# Reading a nanobody interface on thioredoxin

The target is thioredoxin, a small redox protein that exchanges disulfides through a pair of cysteines. The site covers W, C and P residues of its active-site motif, along with neighboring loops and part of a strand.

Target sequence: MGATKQTTDATFEQDVLKNDKPVLVDFWAPWCGPCKAVAPILDEIAQQYDGIEVIKLNTDENPMTSAKYGITGIPTLNVYVNGEVVKTLVGALPKPKLVRELQDYLA

Starting nanobody (VHH): QVQLQESGGGLEQAGDSLRLSCAASGLDFDDYGFGWFRQAPGKEREFVAYIFGEAGSTYYTNSVKGRFTISRDNAKNTVYLQMNSLKPEDTAVYYCARAQYDGFFIGAEYYGYWGQGTQVTVSS

Predicted complex (target, then binder):
């Protein structure tokens, strides 16, 4: 069972914006093959690093949050710290590159 | 070096069909997704359709669902847009574009290579 959690338009503020840890939000959809390919990598990151929370948002079911953050492509990964986007990664990336790009937030 | 050339545009009457082609040259055709965009006079370029590189899944903007079909022929390095049941509001310059990221993208900023466009005009 993966360590990732899900959020919605209704719960995003509490789960992500008011979280006291950095949060990596995965914007995805069920029909998106590259989104599904990155999911197990994100599960591994969530299991290996306690300093960050990994949360998924289904863009088909949660259009308000996707629109608020200008999500016009998936997968998109946003890192939130204290309620603000501090990093955005676009497209499916292999694990070594993801870890390298996220290293400032993983500890 | 990737280059894209659209063809097949023209003048049609409402209800007619038209097929656009996008010939791609360069390596890695099979690995990348492609999109069709269109731009009517005085309007911003808008997303029309997308086809993934692998698996060939497709996605369409709501105004063309059921009427337009995007497809690809990897042996010919060509992407197609079959446009059925044309409407005057489909009048635009149509552009083919290749995505530069692995995923699905409706934002024009995610496309690194663009054709020069082909005009489609639909009269009532």
């Amino acid at each position: 069972m993966g360590a990732t959690k899900q959020t919605t338009d209704a719960t995003f503020e509490q789960d992500v914006l008011k979280n006291d840890k950095p949060v990596l939000v995965d914007f995805w959809a069920p029909w998106c093959g590259p989104c599904k390919a990155v999911a197990p990598i994100l599960d591994e990151i969530a299991q290996q690093y306690d300093g960050i929370e990994v949360i998924k948002l289904n863009t088909d079911e949660n259009p308000m949050t996707s629109a608020k953050y200008g999500i016009t492509g998936i997968p998109t990964l946003n890192v939130y710290v204290n309620g603000e986007v501090v990093k955005t990664l676009v497209g499916a990336l292999p694990k070594p590159k993801l870890v390298r790009e996220l290293q400032d937030y993983l500890a | 070096q990737v280059q894209l050339q659209e063809s097949g545009g023209g003048l049609e009457q409402a209800g007619d069909s038209l097929r656009l082609s996008c010939a791609a040259s360069g390596l890695d055709f099979d690995d990348y997704g492609f999109g069709w965009f269109r731009q009517a006079p005085g309007k911003e370029r808008e997303f029309v359709a997308y086809i993934f590189g692998e698996a060939g899944s497709t996605y369409y903007t709501n105004s063309v669902k059921g009427r337009f079909t995007i497809s690809r022929d990897n042996a010919k390095n060509t992407v197609y847009l079959q446009m059925n049941s044309l409407k005057p509001e489909d009048t635009a310059v149509y552009y083919c574009a290749r995505a530069q990221y692995d995923g699905f993208f409706i934002g024009a900023e995610y496309y690194g290579y663009w054709g020069q466009g082909t005009q489609v005009t639909v009269s009532s």

Numbering runs sequentially along each chain and follows no antibody scheme. On the target, the site comprises W31, C32 and P34, the loop from T72 to P75, and the stretch from V90 to A92. The nanobody approaches it with CDR2 and CDR3.

All structures and binding outcomes here are computed by a model, and none is measured. Each variant is compared with the template, meaning the best design so far.

## The aromatic residues of CDR2 and CDR3

What does F104->T do in the nanobody's CDR3? Predicted affinity is much lower. In the template, F104 lies against target W31 and I74, and its backbone hydrogen-bonds to that of I74. With threonine, the model finds no reliable placement for the nanobody. A small polar side chain probably cannot cover the nonpolar surface that the ring does.

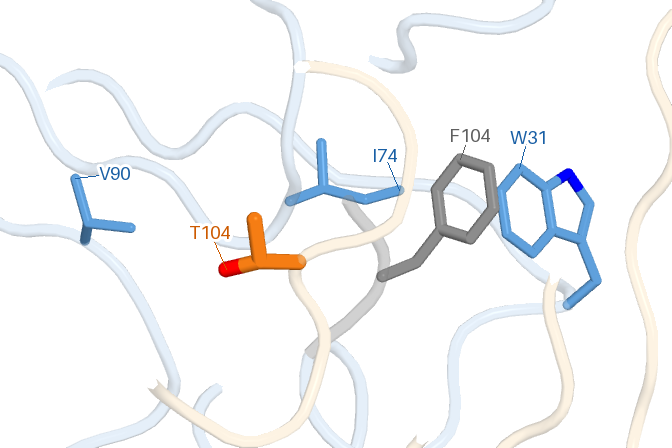
F104->T is overlaid on the template's pose near target W31, I74 and V90, with the old side chain gray, the new one orange and target residues blue. Dashes in these pictures mark polar contacts in a single prediction; the text counts only contacts that most of the models share.

How does Y59->G fare in CDR2? It comes out behind in the prediction. The tyrosine rests against target W31, whereas glycine makes no lasting contact. The nanobody's F52 also loses touch with W31, which suggests that the two CDR2 rings hold this tryptophan together.

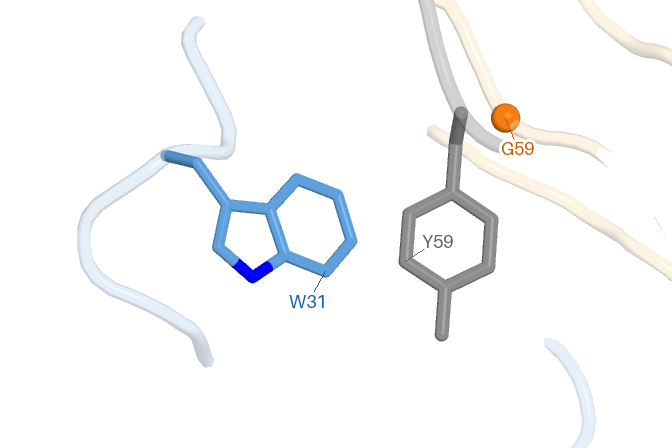
Y59->G is shown beside target W31.

What about F104->Y, which adds only a hydroxyl? This is expected to hurt badly. A convincing complex no longer forms in the model, so the phenylalanine's contacts with target W31 and I74 have no clear counterpart. The ring may sit where an extra polar group finds neither room nor a partner.

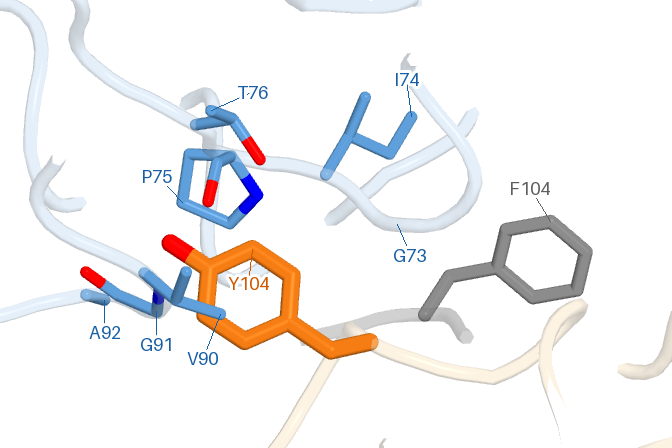
F104->Y is overlaid on the template's pose, with target G73 to T76 and V90 to A92.

One position along, what follows from F105->V? The change is predicted to be strongly deleterious. F105 covers target G73 and V90, and the valine variant has no dependable pose. Target G73 has no side chain, so a broad ring can lie close to its backbone. Valine is hydrophobic too, but probably too short to span this patch.

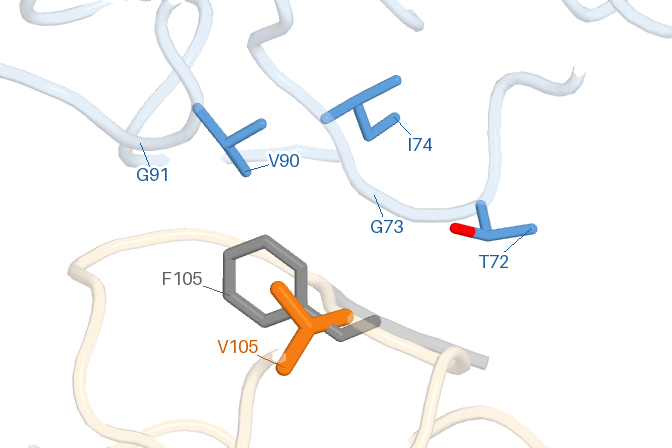
F105->V is shown with target T72, G73, I74, V90 and G91.

Back in CDR2, what is the effect of F52->D? Predicted affinity is lower. Phenylalanine meets both W31 and P34 of the target, while aspartate only grazes P34. Tryptophan and proline both offer ring faces that suit an aromatic partner, and a short, charged side chain seems a poor substitute.

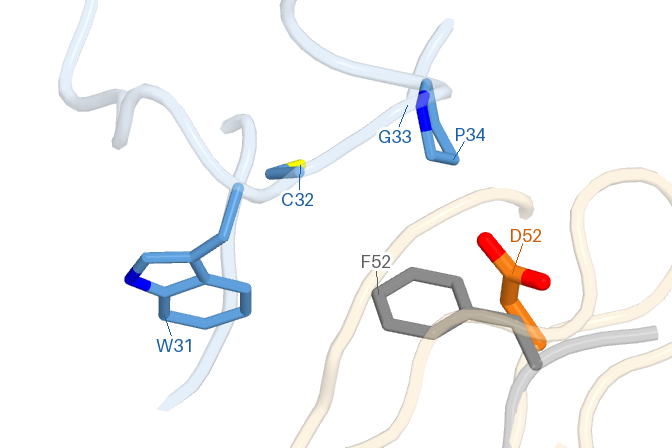
F52->D is shown with target W31, C32, G33 and P34.

And Y59->S, which keeps a hydroxyl at this CDR2 position? It falls far behind in the prediction. Where tyrosine leans on target W31, serine leaves the whole docking uncertain. Together with the glycine result, this points to the ring as the useful part, though the contacts do not explain why serine fares worse than glycine.

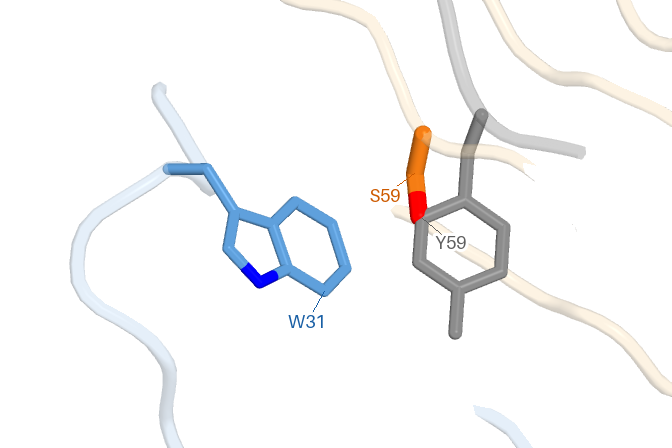
Y59->S is shown beside target W31.

## The two flanks of the CDR3 contact

What happens with Y110->L, later in CDR3? It is predicted to be about neutral, and the template keeps its tyrosine. Y110 touches target T72 and V90 and hydrogen-bonds to T72. Leucine gives up the bond but still touches both residues, so nonpolar contact appears sufficient to match tyrosine here.

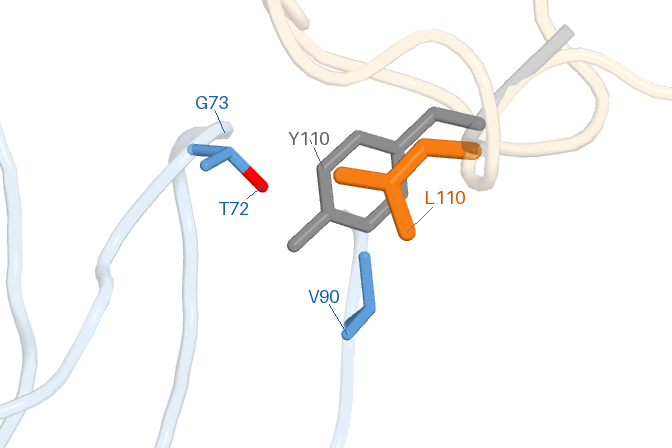
Y110->L is shown with target T72, G73 and V90.

How does the branched side chain of F104->I compare? It is expected to hurt. The phenylalanine's hold on target W31 and I74 gives way to a complex that the model cannot place with confidence. Isoleucine retains the nonpolar character, so the flat shape or reach of the ring may matter as well.

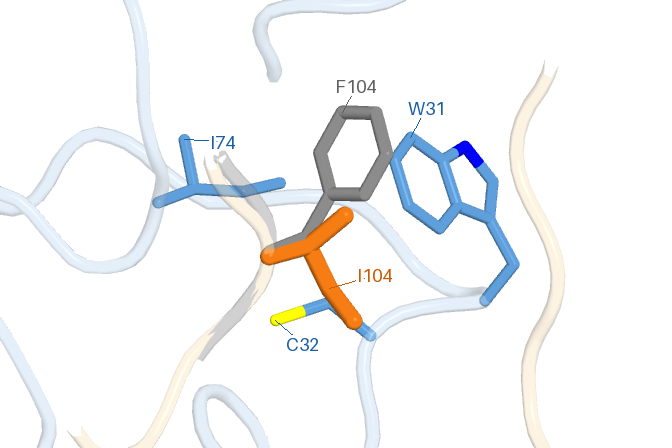
F104->I is shown with target W31, C32 and I74.

What does the smaller ring of Y110->H bring? Predicted affinity is higher, and this variant becomes the template. Like tyrosine, histidine hydrogen-bonds to target T72 and lies against T72 and V90. The partners are unchanged, so they do not explain the gain. A compact polar ring may simply fit this spot more comfortably.

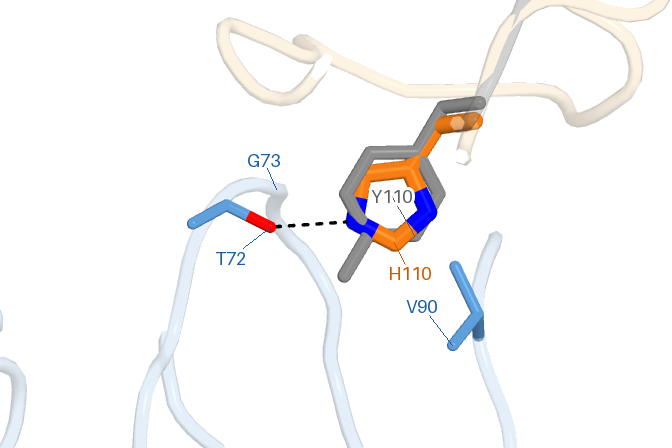
Y110->H is shown with target T72, G73 and V90.

With H110 in place, how does F104->L fare? It comes out well behind in the prediction. Phenylalanine bridges target W31 and I74, but leucine yields no trustworthy binding arrangement. Leucine is often a mild replacement for phenylalanine, and this result strengthens the inference that being hydrophobic is not enough at this position.

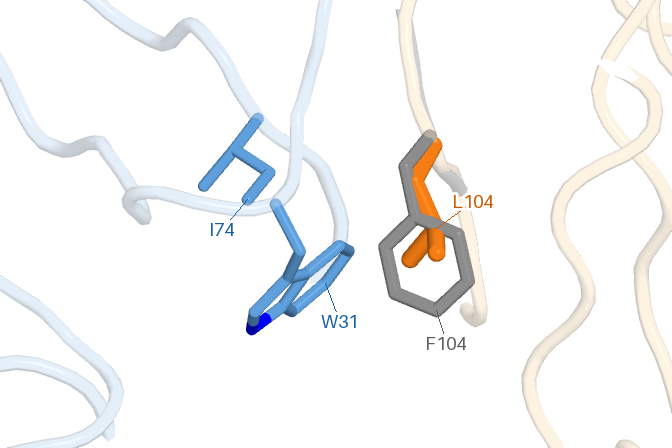
F104->L is shown with target W31 and I74.

## CDR3 and CDR2 around the active site

What comes of D102->Y in CDR3? Predicted affinity drops sharply. Both aspartate and tyrosine touch target P34 and A92 and make a backbone hydrogen bond with A92. The difference lies elsewhere, as the nanobody's F52 loses contact with target W31. The bulky ring may shift the binder enough to loosen CDR2.

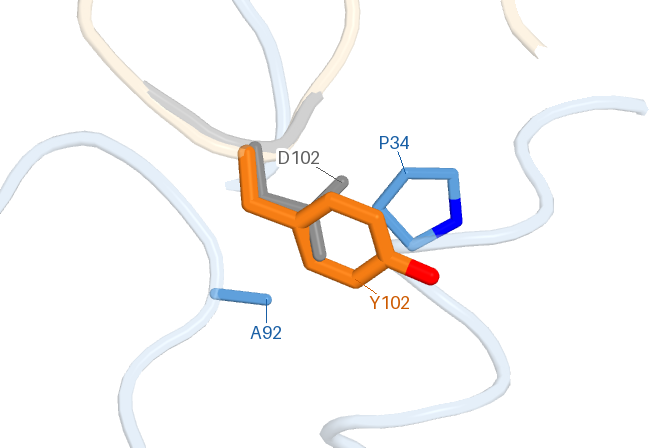
D102->Y is shown with target P34 and A92.

Next door, what does G103->H do? It is predicted to be highly deleterious. The glycine only brushes target P34, I74 and P75, and with histidine the model cannot settle on a pose. There may be no space for a side chain here, or the loop may need a backbone shape that glycine adopts most easily.

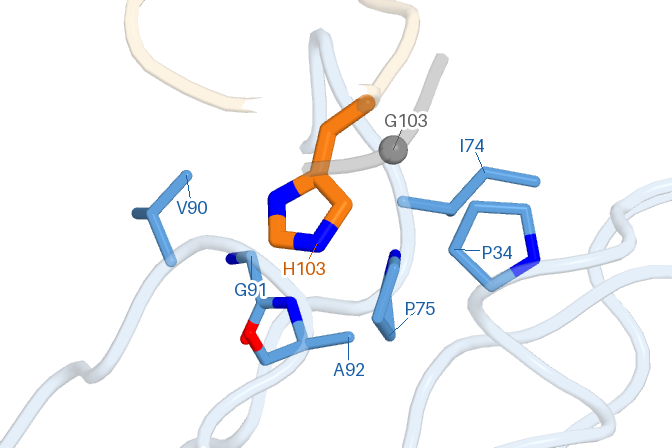
G103->H is overlaid on the template's pose, with target P34, I74, P75 and V90 to A92.

What does F104->I give on the template that now carries H110? It is expected to hurt a great deal. This time there is a pose to inspect: isoleucine keeps the backbone bond to target I74 and the contact with W31, but it leans on C32 in place of I74. The nanobody's F52 also parts from W31. Preserving the backbone bond apparently does not make up for the altered side-chain fit.

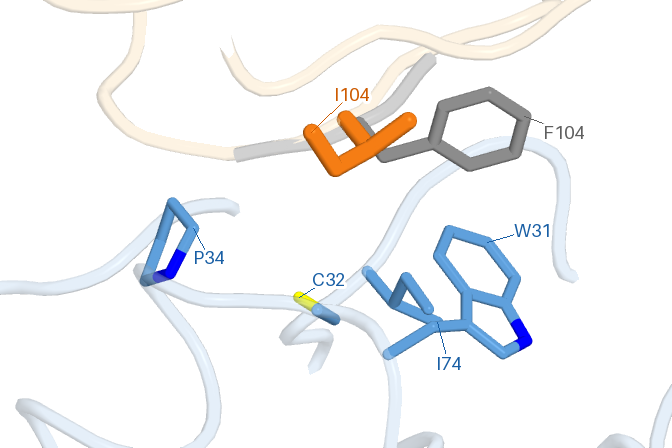
F104->I is shown with target W31, C32, P34 and I74.

How does a larger aromatic, F52->W, perform in CDR2? Predicted affinity is far lower. Unlike phenylalanine, which meets target W31 and P34, tryptophan forms no stable contact. The nanobody's F104 also trades target I74 for P34, so the disturbance reaches CDR3. Taken with the aspartate result, this suggests that position 52 needs a nonpolar ring of limited size.

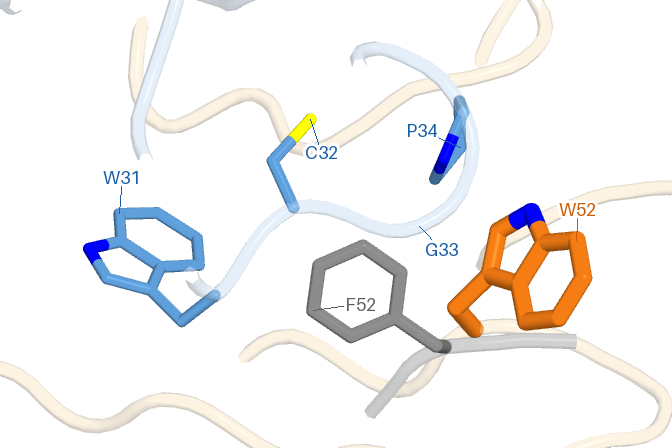
F52->W is shown with target W31, C32, G33 and P34.

What about D102->I? It comes out ahead in the prediction and joins H110 in the template. Isoleucine keeps the contact with target P34 and the backbone bond to A92, though it no longer nestles against A92. A nonpolar side chain plausibly suits the proline better than a charged one does. Since tyrosine is predicted to hurt here, modest size probably matters too.

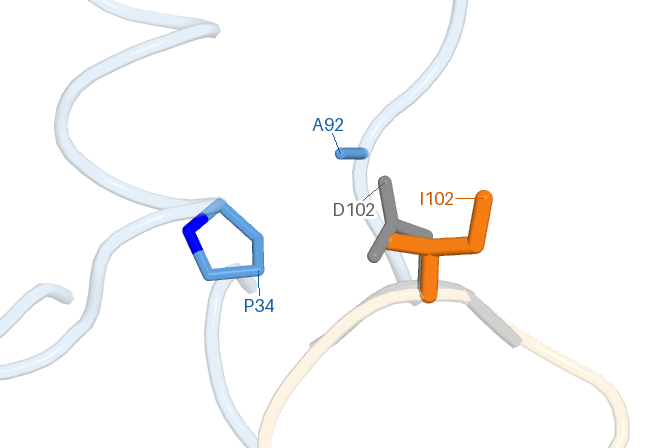
D102->I is shown with target P34 and A92.

## CDR3 along the T72 to P75 loop

What is the effect of I106->H in CDR3? The change is predicted to be strongly deleterious. Histidine, like isoleucine, sits against target T72 and keeps the backbone hydrogen bond to it. Across the interface, however, the nanobody's F52 loses target W31. The local contacts do not account for so large a drop, and a shift in the binder's overall seating is one possibility.

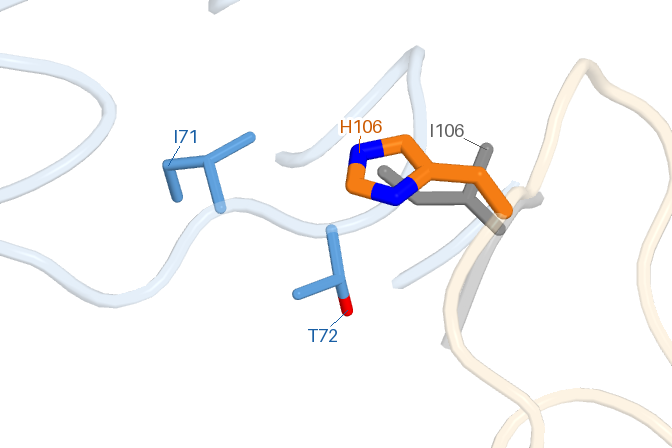
I106->H is shown with target I71 and T72.

With I102 present, what does the reversal H110->Y do? Predicted affinity is lower, so histidine stays. Tyrosine keeps the hydrogen bond to target T72 and the contacts with T72 and V90, and it also reaches G73. Touching more of the target is therefore no guarantee of a better prediction. The preference for histidine holds with either aspartate or isoleucine at 102.

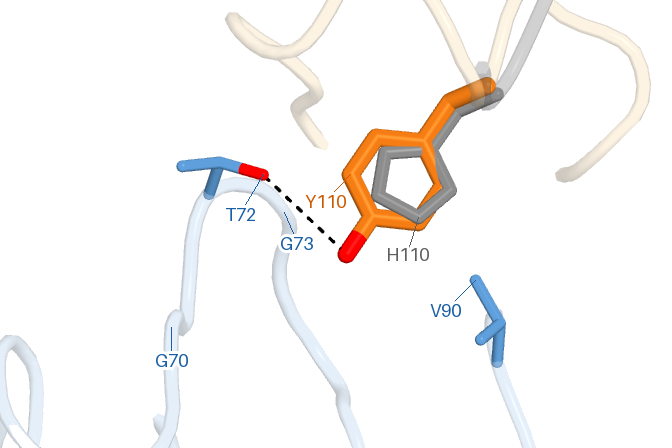
H110->Y is shown with target G70, T72, G73 and V90.

How does the nonpolar side chain of G103->L fare? It lands far behind in the prediction. Glycine's light touch on target P34, I74 and P75 is replaced by an unresolved docking. Histidine and leucine differ in chemistry yet give the same result, which points to crowding or backbone shape as the likely cause.

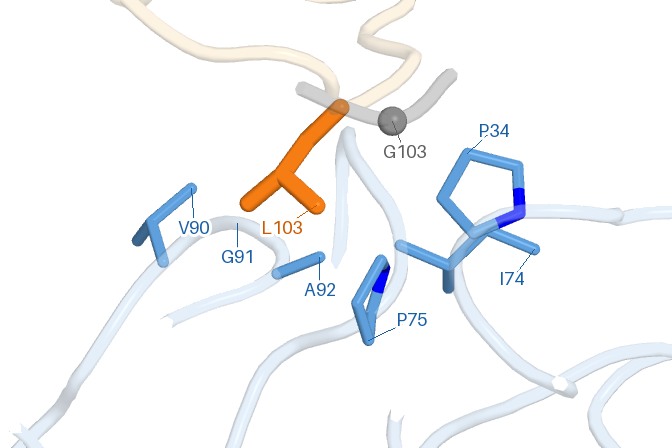
G103->L is overlaid on the template's pose, with target P34, I74, P75 and V90 to A92.

## The assembled interface

The best design carries D102->I/Y110->H and comes out far ahead of the starting nanobody in the prediction. Its modelled interface is moderately confident.

Final sequence: QVQLQESGGGLEQAGDSLRLSCAASGLDFDDYGFGWFRQAPGKEREFVAYIFGEAGSTYYTNSVKGRFTISRDNAKNTVYLQMNSLKPEDTAVYYCARAQYIGFFIGAEHYGYWGQGTQVTVSS

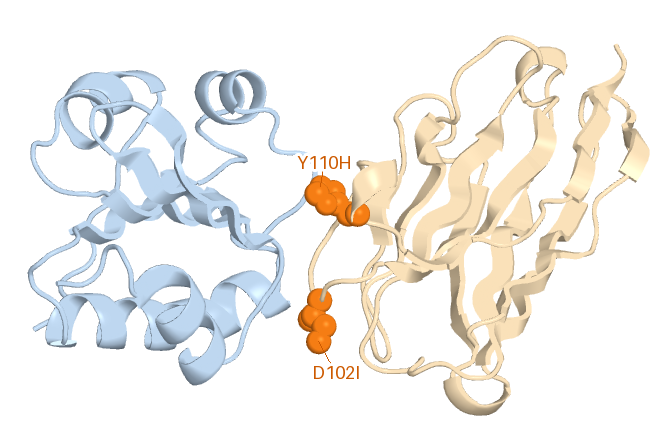
The whole final complex is shown with the target pale blue, the nanobody pale orange and the side chains changed by D102->I/Y110->H as orange spheres.

The predictions favor a CDR3 whose backbone hydrogen-bonds to the target's backbone, with I102 pairing with A92, F104 with I74, and I106 and G107 with T72. The nanobody's E109 and H110 also hydrogen-bond to target T72, and its Y101 lies against V90 and G91. Positions 101, 107 and 109 are never varied, so their side-chain preferences remain open.

Around this frame, the predictions favor aromatic rings on the target's nonpolar patches. Phenylalanine is preferred at 104 against W31 and I74, at 105 over G73 and V90, and at 52 against W31, C32 and P34. Tyrosine at 59 is favored over small residues, although it is not among the final model's contacts. Elsewhere, the preferences are a mid-sized hydrophobic residue at 102, glycine at 103, isoleucine over histidine at 106, and a compact polar ring at 110.

They argue against shrinking the rings at 52, 59, 104 and 105, adding a hydroxyl at 104, and adding bulk at 52 or 103 or a large ring at 102. Every variant that loses the contact between the nanobody's F52 and target W31 is predicted to bind more weakly, so that contact is worth checking even when the change lies in another loop.